Client: My target is an SRPBCC domain-containing protein from Alphaproteobacteria. Where does my minibinder sit on it?

Target: MTDIRKIENPFFVKVERDFDASVETVFDAWLDGKNVGNWLFATPDGIMKEVDVDPREGGRFIIGEQRGEEYARHVGRYHLIDKPKKIIFSYYYETGDEDELESNVVIEFKATEQGCSIILTHEMDDVYAEYEESAINGWTMIFDGLDAIL

Starting binder: MSEERRRRREQRREVERRFMEEAERIIERRYPGGPTASERRELLKILLRRFRELLEEFGVDVGDPIVVELAAELVRAVLRRLR

Predicted starting complex, target first:
Amino acid sequence: MTDIRKIENPFFVKVERDFDASVETVFDAWLDGKNVGNWLFATPDGIMKEVDVDPREGGRFIIGEQRGEEYARHVGRYHLIDKPKKIIFSYYYETGDEDELESNVVIEFKATEQGCSIILTHEMDDVYAEYEESAINGWTMIFDGLDAIL
Amino acid sequence: MSEERRRRREQRREVERRFMEEAERIIERRYPGGPTASERRELLKILLRRFRELLEEFGVDVGDPIVVELAAELVRAVLRRLR
């Protein structure tokens, strides 16, 4: 675990979710470049255009979705891939040079009797603190999409 | 279906246009030579609060999943203008 950008004034969002699939299945879905664009950063009305995933520590991902006239491009990097327990990546929403606004995501996986439990922690600059509800609902929507493909 | 989604997109563009107009006025008035690095964070907090207020005025659900991404986009636009 190296090269994670430190956020000087952090704000954290935490979302938890249970899935009826094994921990290995749920873990692998985050790294599956063939299918990850069907749910991660996908919106109901968007058309996914770019899904380019290098699923290794230090690898980059690009997940870009056409949303009407706007192009939502998420560019990230994997900092830790500890199968099947933990993934850490950072990303930014590309609208230009966004190094200052890059955020960090920690995903922890636990096996349960029913399958798998995820705890996702999203660290952002605290200028976004008033947008907590939107951020939580965004991850909830993404988790609904993940559940639908499992 | 398509008519409702088109209407939402036009509403969003109008909010964004009005926000950028207000942001320009705030920056010119409060920071006529541009904000210092320490003032930049205060400016961003002011602007992101104004953006949230504009969304509410237009009846946009501020809890909508897309809203935080729209906020990030507008922060980029403001930062670009400050260069």
């Amino acid at each position: 675990m190296t090269d994670i950008r430190k956020i000087e004034n952090p704000f954290f969002v935490k979302v938890e979710r249970d899935f009826d699939a094994s921990v290995e299945t749920v873990f692998d879905a985050w790294l599956d470049g063939k299918n990850v664009g069907n749910w991660l950063f996908a919106t109901p009305d968007g058309i996914m255009k770019e899904v380019d995933v290098d699923p290794r520590e230090g690898g980059r991902f690009i997940i870009g979705e056409q949303r009407g006239e706007e192009y939502a491009r998420h560019v990230g990097r994997y900092h830790l891939i500890d199968k099947p327990k933990k993934i850490i990546f950072s990303y930014y929403y590309e609208t230009g040079d966004e190094d200052e606004l890059e955020s960090n995501v920690v995903i922890e996986f636990k096996a349960t009797e029913q399958g798998c439990s995820i705890i996702l922690t999203h660290e952002m600059d605290d200028v976004y603190a008033e947008y907590e509800e939107s951020a939580i609902n965004g991850w909830t929507m993404i988790f609904d999409g993940l559940d639908a493909i499992l | 279906m398509s008519e409702e989604r088109r209407r939402r997109r036009e509403q969003r563009r109008e909010v964004e246009r009005r926000f950028m107009e207000e942001a320009e006025r705030i920056i010119e008035r409060r920071y006529p030579g541009g904000p210092t690095a320490s003032e930049r964070r205060e400016l961003l907090k002011i602007l992101l609060r104004r953006f949230r207020e504009l969304l509410e005025e237009f009846g946009v659900d501020v809890g909508d999943p897309i809203v935080v991404e729209l906020a990030a986009e507008l922060v980029r636009a403001v930062l670009r203008r400050l260069r």

Consultant: Mainly against the target's Y128, Y131 and S134, bordered by acidic D125, D126 and E130. All structures and binding effects here are computed from modelled interfaces, not measured. Changed positions are the binder's, and the partners they touch are the target's.

Client: What about R to M at positions 41 and 49, with E to G at 73? The arginines pair with D125, D126 and E130; E73 touches T95.

Consultant: Predicted affinity is much lower, with no reliable placement. Methionine cannot form those salt bridges, and glycine may weaken the third helix.

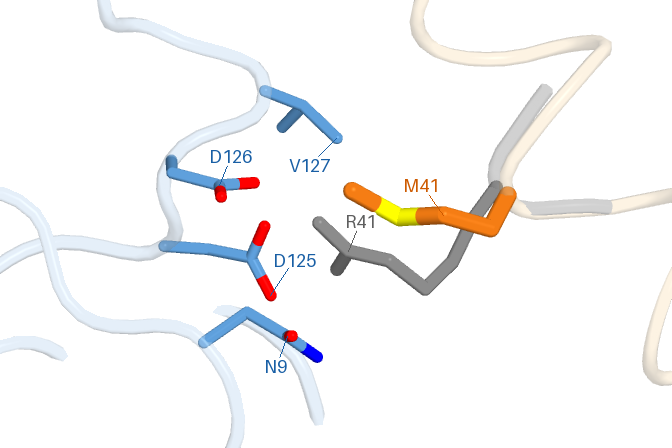
R to M at 41, overlaid on the parent's pose near N9 and D125 to V127, with old side chains gray, new ones orange and target residues blue. Only one of the repeated predictions is pictured each time, with dashes for its possible hydrogen bonds; the description keeps to bonds found in a majority of the models.

Client: Take V to Y at 62, E to I at 73, R to Y at 76 and R to N at 80. V62 grazes S134; the others lie by T95.

Consultant: This variant underperforms in silico. I73 meets E70 and Y76 reaches D99, but the binder's loop loses hydrogen bonds to S134 and N137, perhaps disturbed by the bulky Y62.

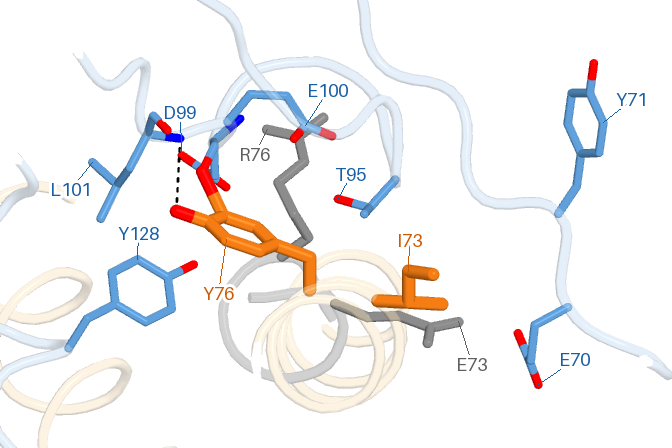
R to Y at 76 and E to I at 73, near target E70, T95 and D99.

Client: And R to Y at 52, E to D at 73 and R to K at 76? R52 hydrogen-bonds to E130 and Y131; the others touch T95.

Consultant: The predicted effect is strongly negative, and no dependable pose emerges. I suspect Y52, the least conservative change.

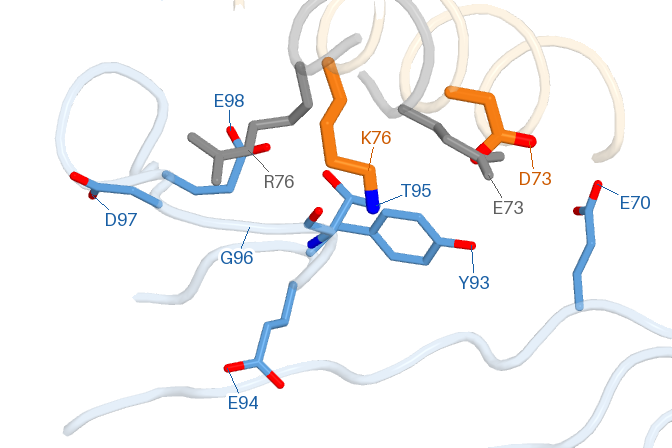
R to K at 76 and E to D at 73, overlaid on the parent's pose near target E70 and T95.

Client: Consider V to T at 62, E to A at 69 and E to D at 73. V62 skims S134, E69 contacts R67, H74 and Y93, and E73 touches T95.

Consultant: Predicted affinity is essentially unchanged, so the parent sequence stays. A69 gives up the salt bridge to R67, suggesting it is dispensable.

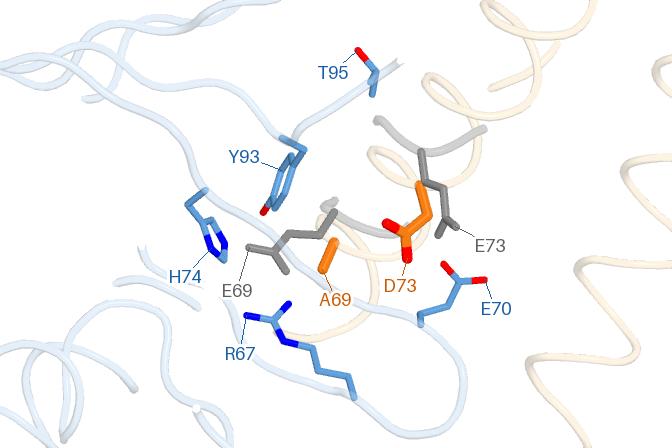
E to A at 69 and E to D at 73, near target R67, E70, H74 and Y93.

Client: How about D to F at 64, I to A at 66, V to I at 67 and E to K at 73? They contact S134, R67, Y131 with S134, and T95, respectively.

Consultant: It is predicted to bind worse. F64 lies against S134 and G138, but I67 leaves Y131 and the loop's bond to N137 disappears, probably outweighing that gain.

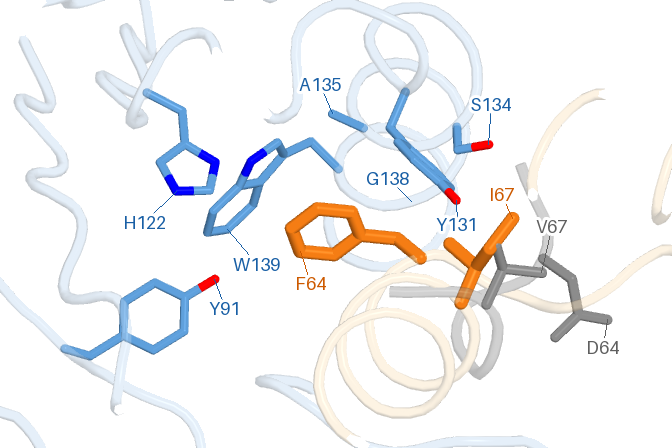
D to F at 64 and V to I at 67 near Y131, S134 and G138, with the old binder overlaid on the new pose.

Client: Take L to F at 44, L to A at 48 and V to A at 68. L44 brushes V127, L48 covers V127, Y128 and Y131, and V68 meets Y131 and S134.

Consultant: Predicted affinity is far lower. F44 gains L101 and Y128, but the alanines lose packing, likely hollowing out the hydrophobic centre.

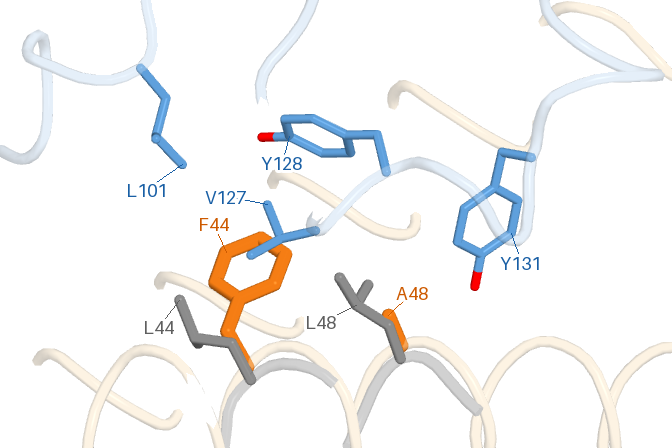
L to A at 48 and L to F at 44, near V127, Y128 and Y131.

Client: And R to E at 13, R to H at 41, V to T at 67 and A to L at 71? R13 pairs with target E69, R41 with D125 and D126; V67 and A71 rest on Y131.

Consultant: It underperforms badly in silico, and the binder shifts. E13 loses its salt bridge, while H41 hydrogen-bonds to both aspartates. Leucine may be too large at 71.

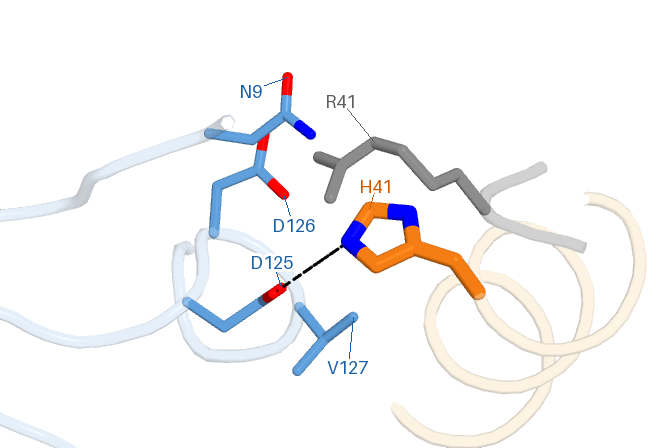
R to H at 41, near N9, D125, D126 and V127.

Client: Consider R to K at 9, P to Y at 65, A to S at 71 and R to K at 76. R9 grazes G68, P65 covers N137, G138 and M141, A71 meets Y128 and Y131, and R76 touches T95.

Consultant: It is predicted to bind much worse. Y65 reaches target F41 and K76 pairs with E100, but S71 leaves Y128 and the loop loses hydrogen bonds. Proline may be what shapes that turn.

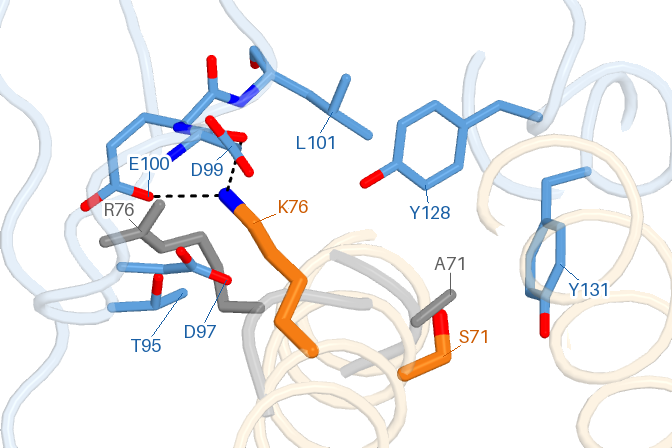
R to K at 76 and A to S at 71, near E100, Y128 and Y131.

Client: What about R to Q at 5, D to G at 64, L to V at 70 and A to E at 71? They contact D45, S134, E70 (faintly) and both central tyrosines, respectively.

Consultant: The predicted effect is sharply negative. The pose moves, Q5 and G64 lose polar bonds, and E71 leaves Y128. A charge probably suits that greasy spot poorly.

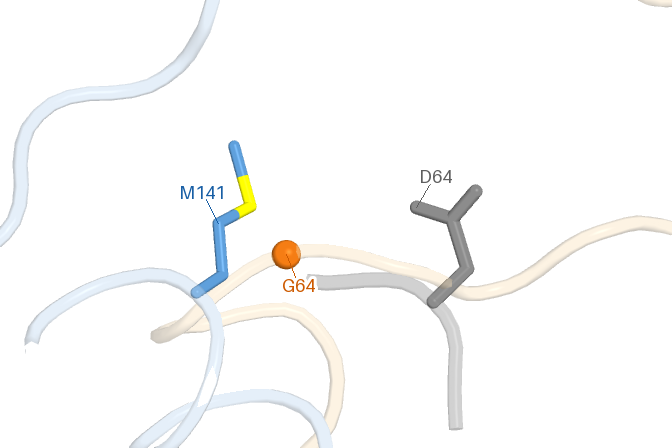
D to G at 64 near M141, with the old binder overlaid on the new pose.

Client: Take R to F at 41, R to Y at 52 and L to Y at 79. R41 holds D125 and D126, R52 holds E130 and Y131, and L79 has no regular partner.

Consultant: Predicted affinity is much lower. The binder docks differently, with the new rings on F11, K6 and K14. Losing both arginines plausibly unmoors it from the acidic rim.

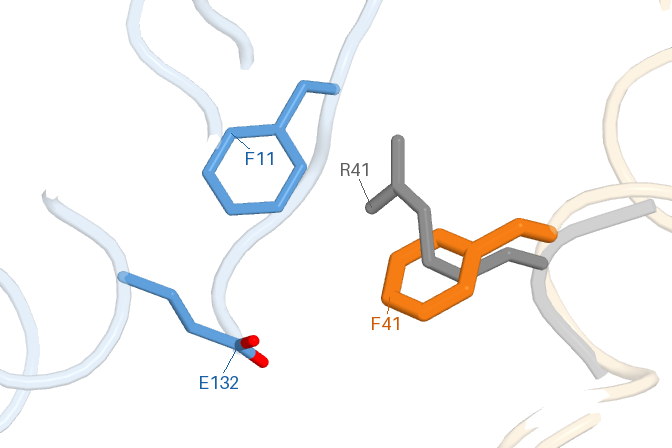
R to F at 41 near F11 and E132, with the old binder overlaid on the new pose.

Client: And L to F at 44, V to Y at 62 and R to V at 80? These only brush V127, S134 and T95, respectively.

Consultant: This variant greatly underperforms in silico. F44 rests on V127, but the binder loses bonds to D126 and N137. Y62 again finds no partner, though the contacts hardly explain so large a drop.

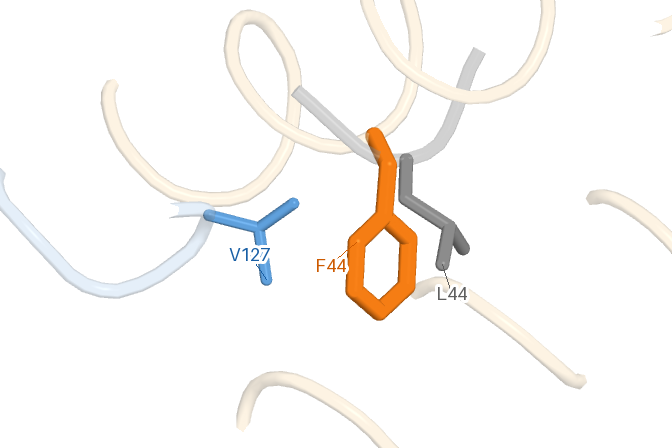
L to F at 44, beside V127.

Client: Consider R to Q at 52, G to Y at 63 and V to S at 68. R52 bonds to E130 and Y131, G63 to N137, and V68 meets Y131 and S134.

Consultant: It is predicted to bind far worse. The pose shifts, Q52 keeps only Y131, and Y63 trades N137 for M141. The loop may need glycine's flexibility.

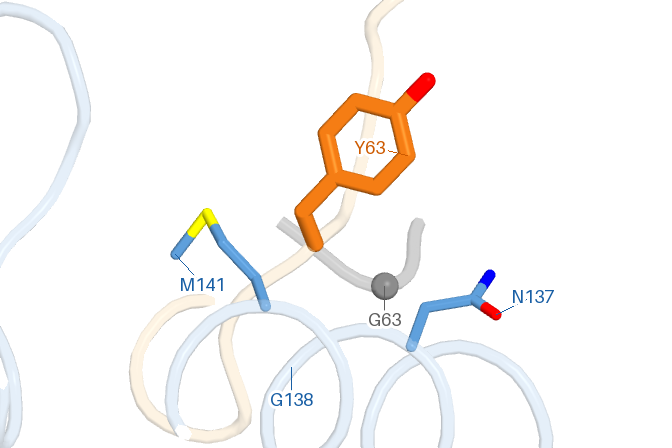
G to Y at 63 near N137, G138 and M141, with the old binder overlaid on the new pose.

Client: How about R to K at 52, E to D at 69 and L to M at 70? R52 bonds to E130 and Y131, E69 contacts R67, H74 and Y93, and L70 grazes E70.

Consultant: Predicted affinity is higher, and this becomes the parent sequence. K52 keeps those hydrogen bonds and adds packing and a salt bridge to E130. D69 still pairs with R67; M70 has no lasting contact. Lysine is the likeliest contributor, though it isn't isolated.

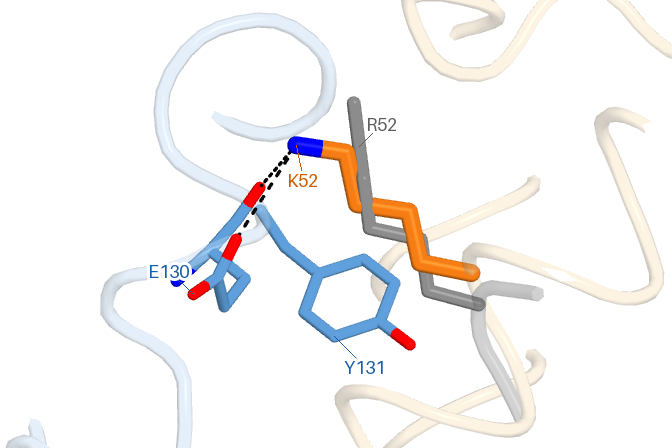
R to K at 52, beside E130 and Y131.

Client: Take K to E at 52, R to M at 76, L to H at 79 and R to Y at 83. K52 pairs with E130, R76 now bonds to Y93 and T95, and the others skim E100 and D97.

Consultant: The predicted effect is heavily negative. E52 faces E130, likely repelling it, and M76 cannot keep arginine's hydrogen bonds.

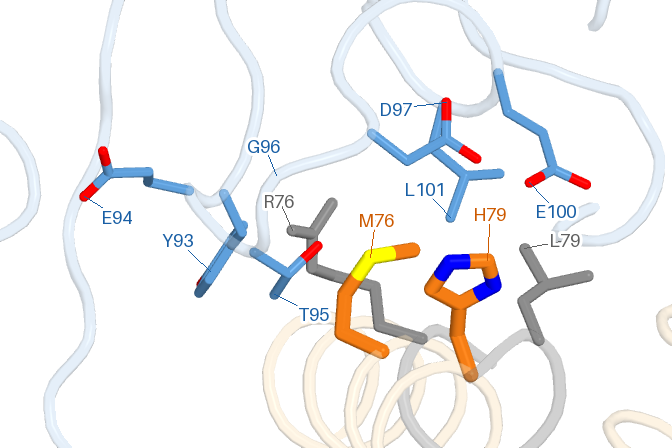
R to M at 76 and L to H at 79, near Y93, T95, D97 and E100.

Client: And K to N at 52, D to K at 64 and V to F at 75? K52 holds E130, D64 bonds to S134, and V75 covers L101 and Y128.

Consultant: It underperforms by a wide margin in silico. All those contacts vanish. Asparagine is short and neutral, and phenylalanine may not fit valine's niche.

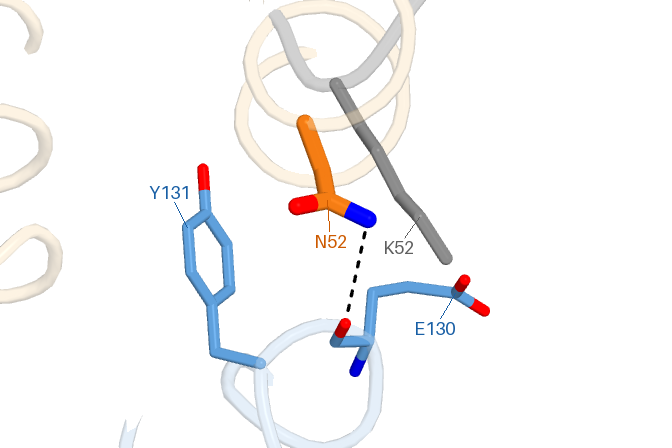
K to N at 52, beside E130 and Y131.

Client: Consider R to T at 5, F to L at 51, K to Y at 52 and V to I at 67. R5 pairs with D45; the others all touch Y131.

Consultant: Predicted affinity is far lower, and the placement is uncertain. As with every uncharged residue tried at 52, the missing positive charge is a plausible cause.

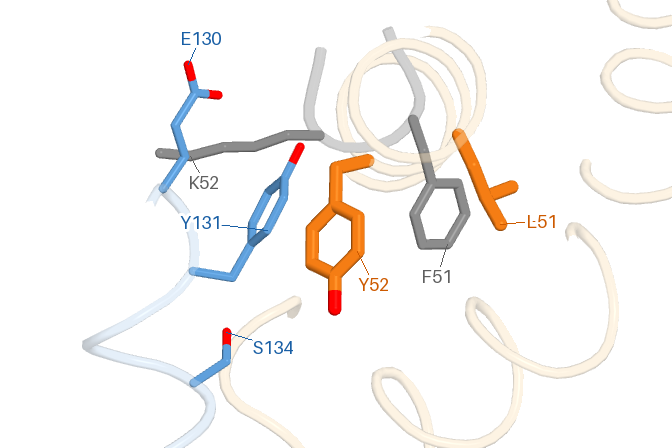
K to Y at 52 and F to L at 51, near E130, Y131 and S134.

Client: What about R to Q at 9, R to H at 41, V to P at 62 and V to F at 68? R9 now pairs with D45, R41 with D125 and D126; V62 grazes S134, and V68 meets Y131 and S134.

Consultant: It outperforms the parent sequence in silico and replaces it. F68 extends to M124, Y128 and A135, probably filling space valine left empty. H41 hydrogen-bonds to both aspartates, Q9 lets go of D45, and P62 stays peripheral. Histidine also appeared in a much poorer variant, so the ring at 68 is the likelier explanation.

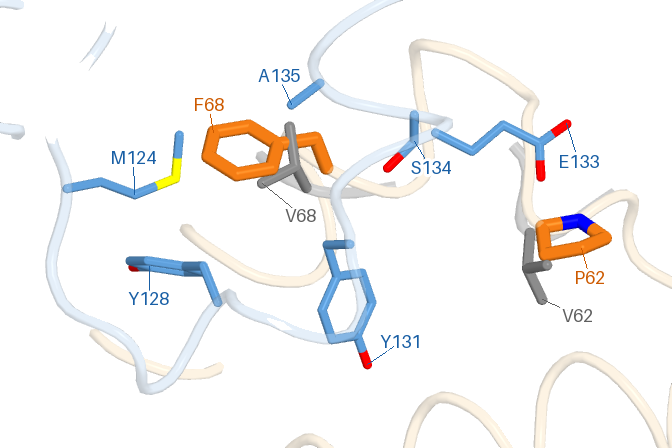
V to F at 68 and V to P at 62, near M124, Y128, Y131, S134 and A135.

Client: Which design is best overall?

Consultant: That variant, carrying Q9, H41, K52, P62, F68, D69 and M70: MSEERRRRQEQRREVERRFMEEAERIIERRYPGGPTASERHELLKILLRRFKELLEEFGVDPGDPIVFDMAAELVRAVLRRLR

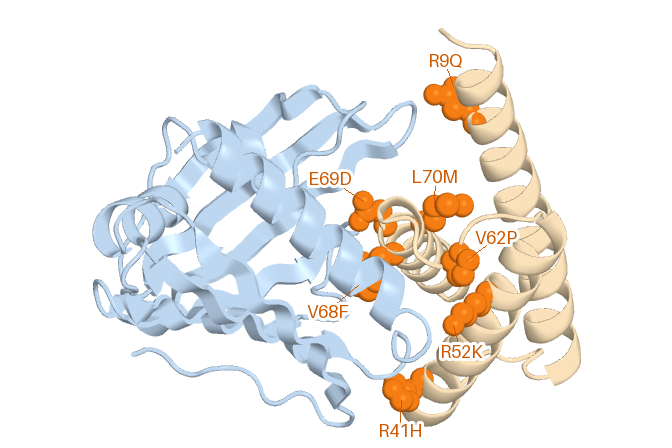
The final complex, target pale blue and binder pale orange, with side chains that differ from the start as orange spheres.

Client: So what does this target want?

Consultant: The predictions favor hydrophobic cover for its Y128 and Y131, from binder L48, F51, V67, F68 and V75, with a small alanine at 71. Its acidic rim suits positive residues at binder positions 45 and 52, and a hydrogen-bond donor at 41. Binder G63 and P65 fit against its helix around N137, while 69 appears tolerant.

They disfavor neutral or acidic residues at 52, shrinking 48 or 68, enlarging 75 or replacing A71, and tyrosine at 62, 63 or 65. Since changes always came in groups, each preference remains an inference.